# Substitutions in a nanobody against Protein NATD1

Target, Protein NATD1 from Obtectomera: MSGMLTRARAFSTEALKVVNNVAKQQFAVSIKGEDAVISYEKKGKGITLIHTNVPQAFQGKGVGKLLAQYAFDHALENRLNVICKCHFLAKFYEDNINKYKVLNVKLELE

Starting nanobody (both chains numbered sequentially): QVQLVESGGGLVQVGGSLRLSCVVSGSKYISILIGWYRQAPGKRREMVADIFFSGRTNYAGSVKGRFTISRDNAKKTSYLQMNNVKPEDTGVYYCRLNGADSYWGQGTQVTVSS

Backbone model:
């Protein structure tokens, strides 16, 4: 009966798949029936990343980073100019500048 | 259109100080990264310092400890404080925004004399 009690399964993003929901204009991942999303607006060769929503239960677990990576990879693959309205996404770009430096990325604040 | 205007250059004695300014106009957006570069006669343009929107900075080894980069996001302005200048700091100083279609200003001349 030692310390071999039931092990809690650690949360992992490895099995999560981000999809581009074009109809809703969202990069989204479903986690236990809840959606974490980046809302966007795409216009010509530009994409505006409007805001990031990660349900509270999954905050601090890498879900937002997974979404951000997908969004910036999408912009890179499609040669899109990026406007961030979300500070989290601007900080992600800053932290990953070496990968994304060829992208035109600007910040719009209110 | 987006314009960058450098100012504050001039003649400065070895060991002296000078403050450069870069004003970004014609855009409602804030650049994530602003960099200062310089070009001496006969040399390639080289990075001097850059600063992110968050305030994080990077410096070329040749200026670290002597130069300080800063920015005021509300004024869309970056500053380069040059202290303890050396003859090798002579050149035209430019600011630049990040991105594939980056913009350059016309530059501001800094001349270090003894």
């Amino acid at each position: 009966m030692s310390g071999m009690l039931t092990r809690a399964r650690a949360f992992s993003t490895e099995a999560l798949k981000v999809v581009n929901n074009v109809a809703k204009q969202q990069f989204a991942v479903s986690i236990k029936g809840e959606d974490a999303v980046i809302s966007y607006e795409k216009k010509g060769k530009g994409i505006t990343l409007i805001h990031t929503n990660v349900p509270q239960a999954f905050q601090g677990k890498g879900v937002g980073k997974l979404l951000a990576q997908y969004a910036f990879d999408h912009a890179l693959e499609n040669r899109l100019n990026v406007i961030c309205k979300c500070h989290f996404l601007a900080k992600f770009y800053e932290d990953n500048i070496n990968k994304y430096k060829v992208l035109n990325v600007k910040l719009e604040l209110e | 259109q987006v314009q960058l205007v450098e100012s504050g250059g001039g003649l400065v004695q070895v060991g002296g100080s000078l403050r450069l300014s870069c004003v970004v106009s014609g855009s409602k957006y804030i650049s994530i990264l602003i960099g200062w570069y310089r070009q001496a006669p006969g040399k390639r343009r080289e990075m001097v310092a850059d600063i992110f929107f968050s305030g994080r900075t990077n410096y070329a080894g040749s200026v670290k400890g002597r130069f300080t980069i800063s920015r005021d996001n509300a004024k869309k302005t970056s500053y380069l404080q040059m202290n303890n200048v050396k003859p090798e700091d002579t050149g035209v100083y430019y600011c630049r925004l990040n991105g594939a279609d980056s913009y350059w200003g016309q530059g501001t001349q800094v001349t270090v004399s003894s």

Every structure and binding outcome described here was computed, and none was measured.

## F52S+F53I+S54N

Predicted affinity fell sharply with F52S+F53I+S54N. In the starting nanobody's CDR2 loop, F52 lay against target E94 and I97, F53 covered target H87, L107 and L109, and S54 hydrogen-bonded to target E94. The mutant could not be placed reliably, perhaps because losing both rings removed too much nonpolar surface.

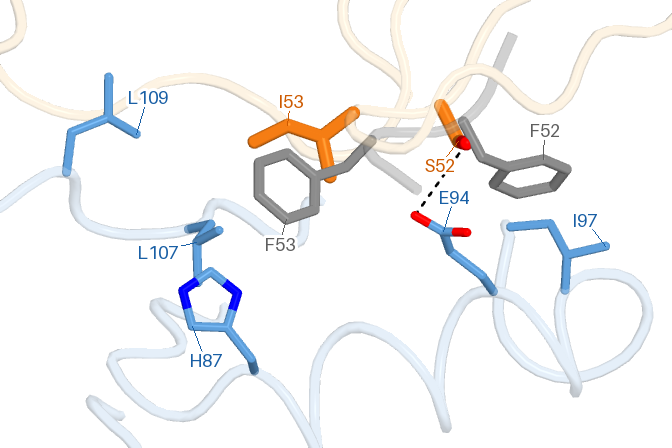
F53I and F52S near target H87, E94, I97 and L107, with old side chains gray, new ones orange and target residues blue. These views use one predicted model apiece and draw its polar contacts as dashes; only those that persist from model to model count as bonds in the text.

## S31A+F52Y+A100S

S31A+F52Y+A100S improved predicted binding and became the best design so far. Binder Y52 kept its ring against target E94 but lost I97. Position 31 in CDR1 had no stable contact either way, and position 100 in CDR3 stopped grazing target V102 and N104. These contacts do not explain the gain.

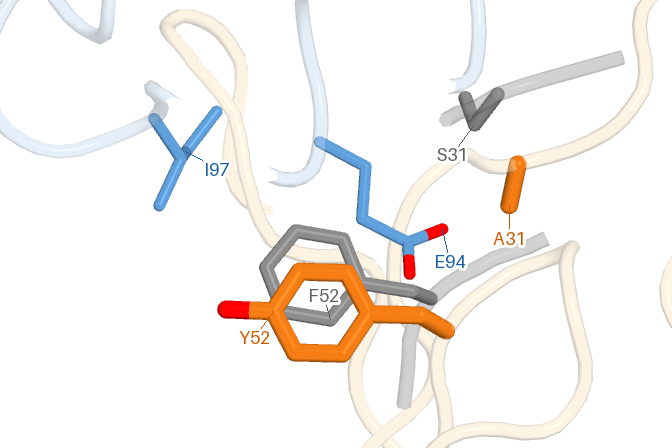
F52Y and S31A with target E94 and I97.

## S54L+R56I

The modelled interaction became much weaker with S54L+R56I, leaving no dependable pose. Binder S54 had touched target K91 and hydrogen-bonded to E94, while R56 formed a salt bridge with target D95. Hydrocarbon side chains can make neither polar interaction, so they probably suit this charged patch poorly.

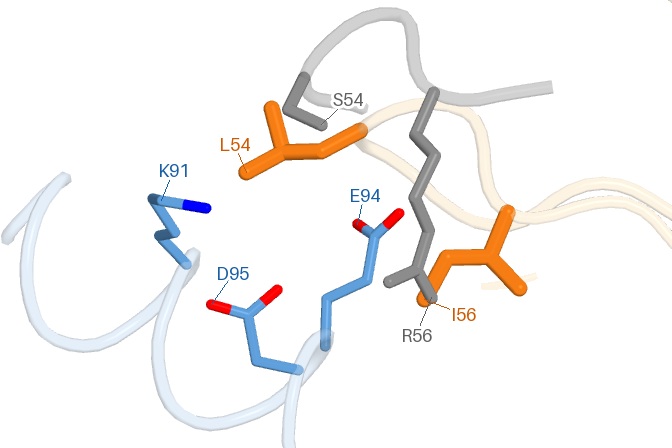
S54L and R56I with target K91, E94 and D95.

## Y29M+I30V+S54D

Y29M+I30V+S54D was expected to be a far weaker binder, and its placement was uncertain. In CDR1, Y29 had rested on target I83, K106, L107 and E108, and I30 had touched L109 while bonding backbone to backbone with L107. Both became smaller, and binder D54 may also have repelled target E94.

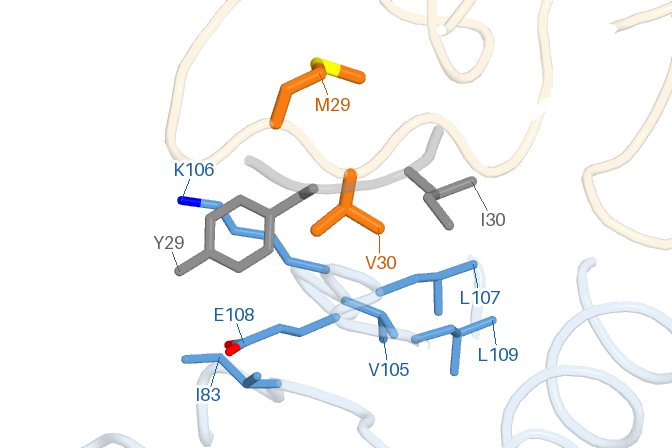
Y29M and I30V, overlaid on the earlier pose, with target I83 and K106 to L109.

## Y29L+I30K+S54N

Y29L+I30K+S54N also greatly reduced predicted binding, with no reliable pose. Leucine offered less surface than the binder's Y29 ring, and lysine put a charge where I30 had met nonpolar target L109. Either change, or altering the S54 hydrogen bond, could have been responsible.

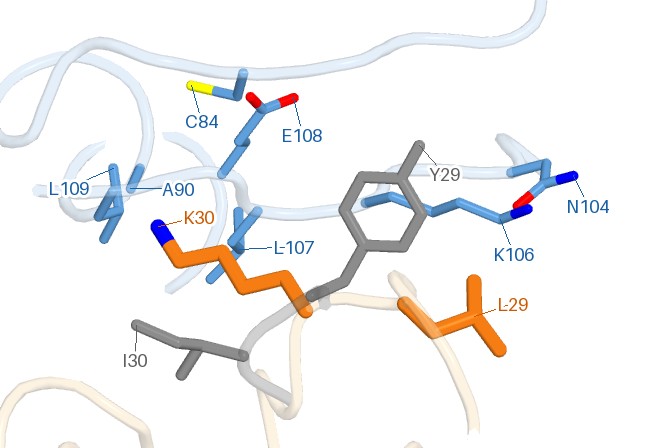
Y29L and I30K, overlaid on the earlier pose, with target K106 to L109.

## I32V+F53V+S54Q

With I32V+F53V+S54Q, predicted affinity dropped steeply and the pose became uncertain. Binder I32 had contacted target Y93, E94 and L107, while F53 spanned A90, K91, E94, L107 and L109. Valine probably could not match that ring's reach, though the other substitutions may have contributed.

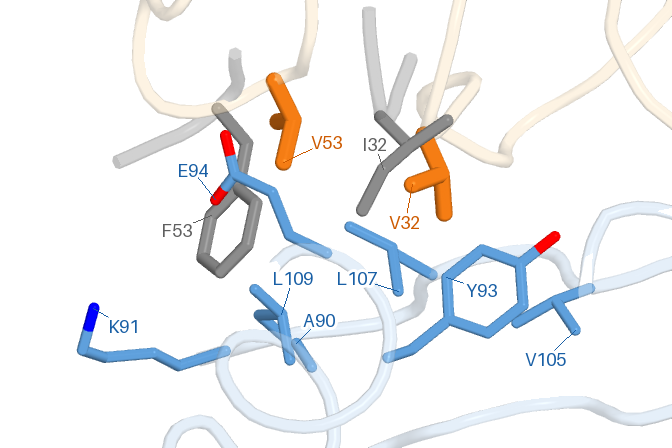
F53V and I32V with target A90, K91, Y93, E94, L107 and L109.

## Y52M+S54R+D101P

Y52M+S54R+D101P weakened the modelled interaction. Binder M52 reached target I97, R54 formed a salt bridge with target E94, and P101, like the aspartate before it, made no lasting contact. However, the pose shifted: binder I32 traded target L107 for A90 and V105, and F53 lost A90 and K91. The disturbed packing may have outweighed the new charge pair.

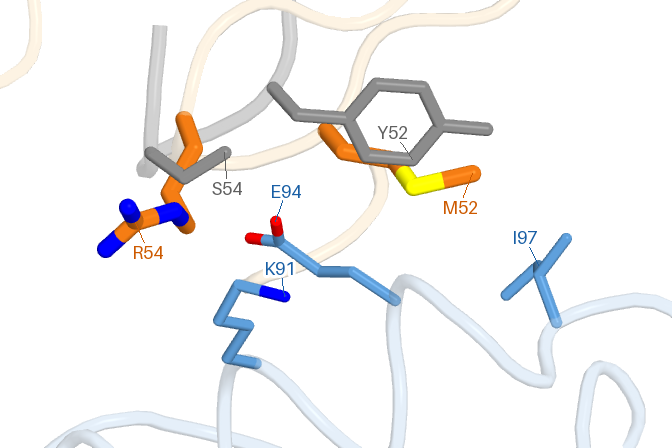
S54R and Y52M with target K91, E94 and I97.

## I32V+Y52F

Predicted affinity rose sharply with I32V+Y52F, which became the best design so far. Binder V32 kept target Y93 and L107 and exchanged E94 for V105, a better chemical match for a nonpolar side chain. The restored F52 regained target I97 alongside E94. Either substitution, or both, could account for the gain.

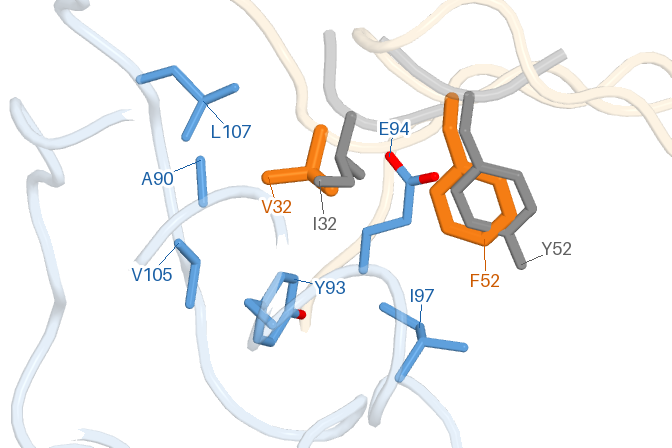
I32V and Y52F with target Y93, E94, I97, V105 and L107.

## A31S+V32F+G99N

A31S+V32F+G99N was expected to bind much more weakly. Binder F32 kept valine's contacts and added target A90, but its bulk may have fitted poorly. S31 lost alanine's faint touch on target L107, and N99 found no steady partner where glycine had brushed target K101 to N104.

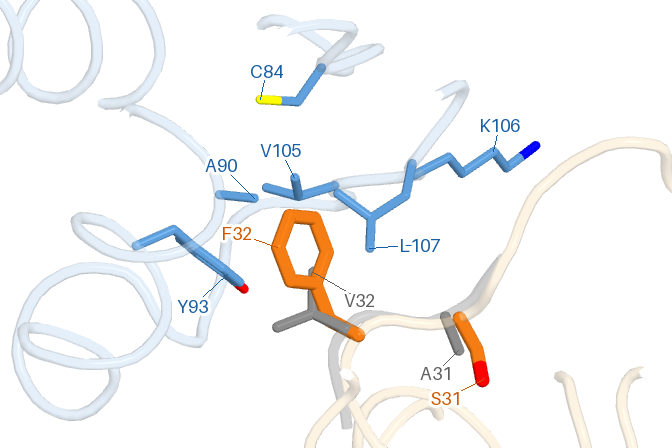
V32F and A31S with target A90, Y93, V105 and L107.

## Y29M+A31V+F53Y

Y29M+A31V+F53Y greatly reduced predicted binding and yielded no trustworthy pose. The binder lost the ring lying on target I83 and K106 to E108, gained bulk at position 31 near L107, and added a hydroxyl to the ring contacting L107 and L109. Their effects could not be separated.

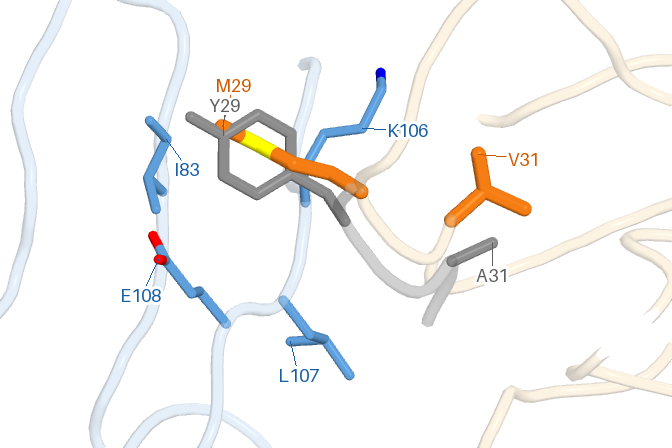
Y29M and A31V with target I83, K106, L107 and E108.

## I30T+G99N

The modelled interaction was far weaker with I30T+G99N. Binder T30 lost both isoleucine's packing and its backbone hydrogen bond with target L107, and N99 again lacked a stable contact. Binder F53 also lost target A90 and E94, suggesting that the disturbance spread to CDR2.

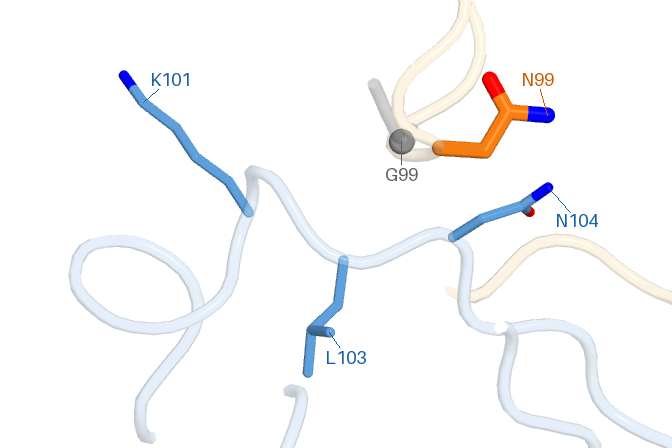
G99N with target K101, L103 and N104.

## Y29I+F52Y

Predicted affinity fell a long way with Y29I+F52Y, and no pose was convincing. Binder F52 had touched target E94 and I97, but tyrosine there had been tolerated earlier. Suspicion therefore falls more on I29, whose branched side chain may not cover target I83 and K106 to E108 as a flat ring does.

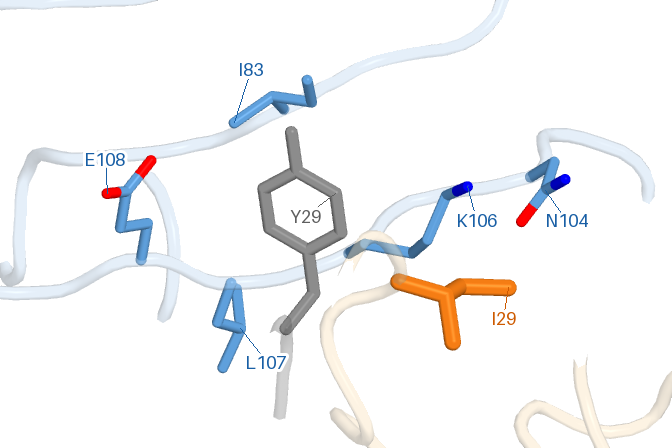
Y29I, overlaid on the earlier pose, with target I83, K106, L107 and E108.

## V32P+N98G+G99N

V32P+N98G+G99N was expected to be a stronger binder and became the best design so far. Binder P32 kept valine's contacts with target Y93, V105 and L107, and may have stiffened CDR1. G98 gave up asparagine's hydrogen bonds to target Y93 and the V105 backbone, while N99 now bonded to Y93 and the L103 backbone. N99 had found no partner in earlier mutants, so it apparently depended on the accompanying substitutions.

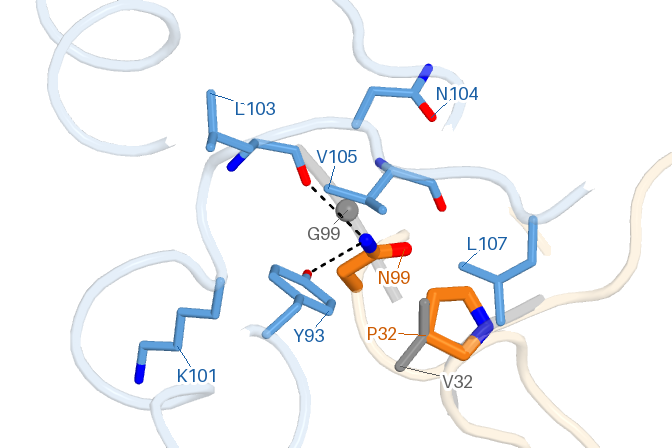
V32P and G99N with target Y93, L103, V105 and L107.

## Y29R+F53Y

Y29R+F53Y made the modelled interaction much weaker. Binder R29 formed a salt bridge with target E108, but both it and I30 lost their packing against L107. Y53 kept target L107 and L109 while losing A90, K91 and E94. Even an added salt bridge from binder R56 to target D95 apparently could not repay the lost packing.

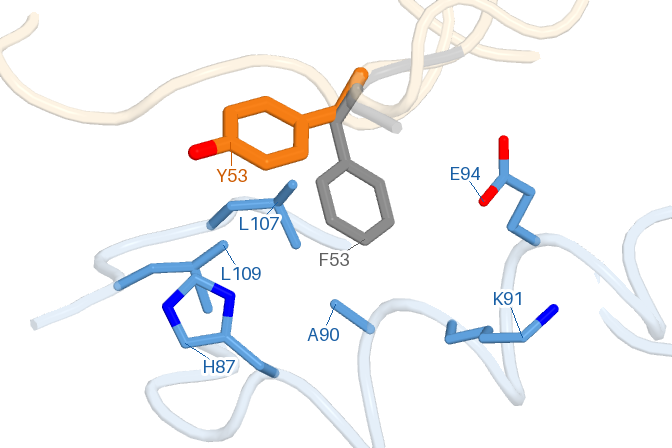
F53Y with target A90, K91, E94, L107 and L109.

## I30T+G98N

Predicted binding was reduced by I30T+G98N. Binder T30 kept the backbone hydrogen bond to target L107 but lost side-chain contact with it, while N98 regained its bond to the target V105 backbone. The smaller, more polar threonine plausibly cost more than that bond returned.

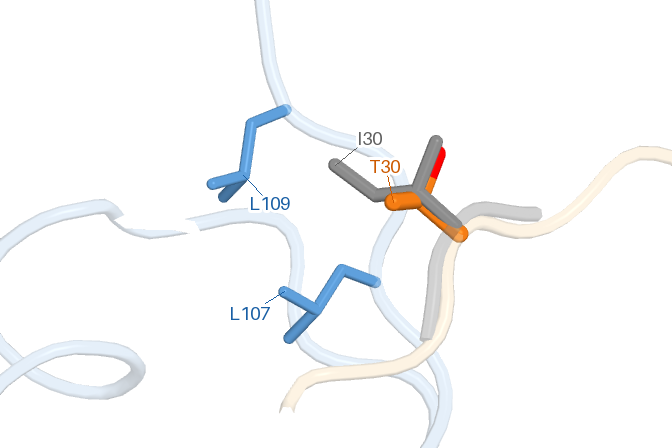
I30T with target L107 and L109.

## I30T+A31L+P32V

Predicted affinity dropped markedly with I30T+A31L+P32V. Binder T30 again held only the backbone bond to target L107, L31 merely grazed that residue as alanine had, and V32 lacked proline's contact with target V105. CDR1 seemed to fit the target strand less closely.

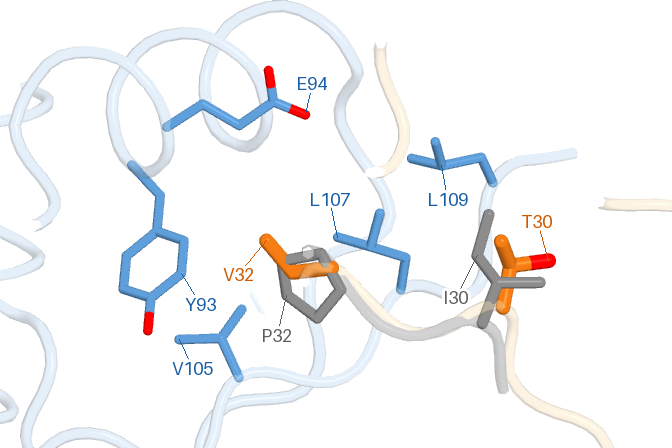
P32V and I30T with target Y93, V105 and L107.

## I30N+F53W+N99D

I30N+F53W+N99D was expected to be a much weaker binder. Binder N30 kept the backbone bond but stopped packing against target L107, and the larger W53 lost target A90, K91 and E94. D99 touched target K101 but lost both of asparagine's hydrogen bonds, probably because aspartate's side chain cannot donate them. Binder R56 gained a salt bridge to target D95, which did not rescue the prediction.

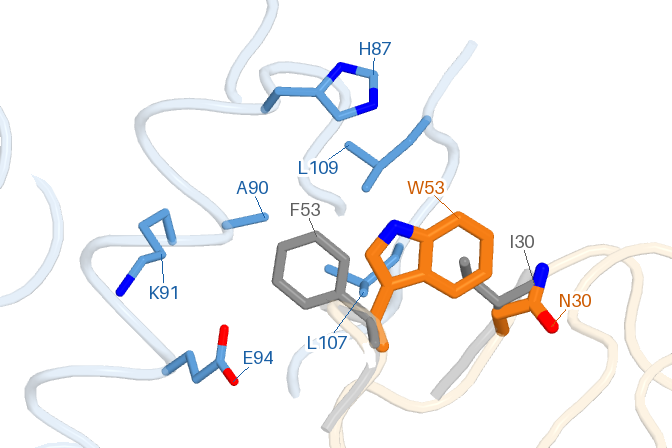
F53W and I30N with target A90, K91, E94, L107 and L109.

## Y29E+P32I

The modelled interaction weakened greatly with Y29E+P32I. Binder E29 lost target L107 and sat near the like charge of E108, a likely repulsion. I32 also lost target L107 while picking up A90 and K106, and binder F53 slipped off target L109.

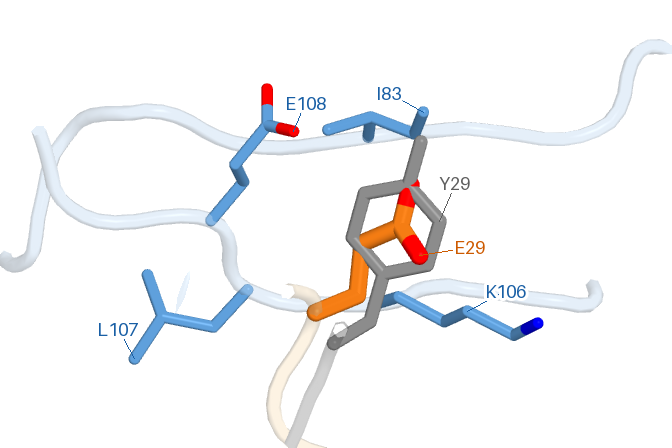
Y29E with target I83, K106, L107 and E108.

## F52A+F53M+S54F

F52A+F53M+S54F lowered predicted affinity substantially. Binder A52 no longer reached target I97, and M53 retained only L107. F54 lay against target A90, K91 and E94, with a backbone hydrogen bond to E94, but a ring there apparently could not replace the two removed. Binder I30 also lost its packing on target L107, and R56 traded its E94 salt bridge for a backbone hydrogen bond.

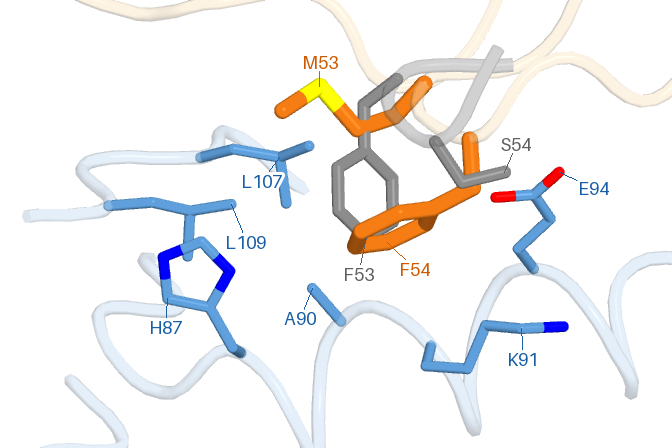
F53M and S54F with target A90, K91, E94, L107 and L109.

## The final design

The best design overall carried S31A+I32P+N98G+G99N+A100S relative to the start. It was expected to be a far stronger binder, and its interface was modelled with confidence.

Final nanobody: QVQLVESGGGLVQVGGSLRLSCVVSGSKYIAPLIGWYRQAPGKRREMVADIFFSGRTNYAGSVKGRFTISRDNAKKTSYLQMNNVKPEDTGVYYCRLGNSDSYWGQGTQVTVSS

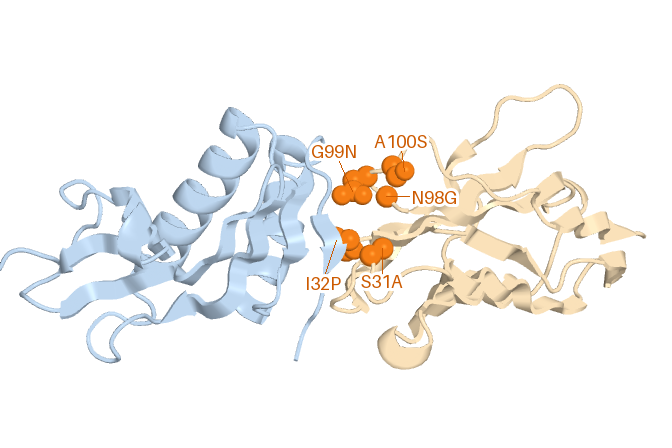
The final complex, with the target pale blue, the binder pale orange and side chains differing from the start as orange spheres.

## What this target wants from a binder

The predictions favor nonpolar coverage of the target strand around L107. That means tyrosine at binder position 29, isoleucine at 30 with its backbone bond to L107, and a compact proline or valine at 32 against target Y93, V105 and L107.

On the target helix, they favor phenylalanine at binder 52 to reach I97 and at 53 to bridge from the helix to L107 and L109. Small, polar S54 and positively charged R56 engage target E94. In CDR3, asparagine at 99, accompanied by G98 and P32, bonds to target Y93 and the L103 backbone.

The predictions argue against removing the ring at binder 29, making 30 polar, putting a large aromatic at 32, resizing F53, enlarging S54 or placing acids near target E94 and E108. New salt bridges did not appear to compensate for lost packing. Because every mutant combined substitutions, these preferences remain inferences.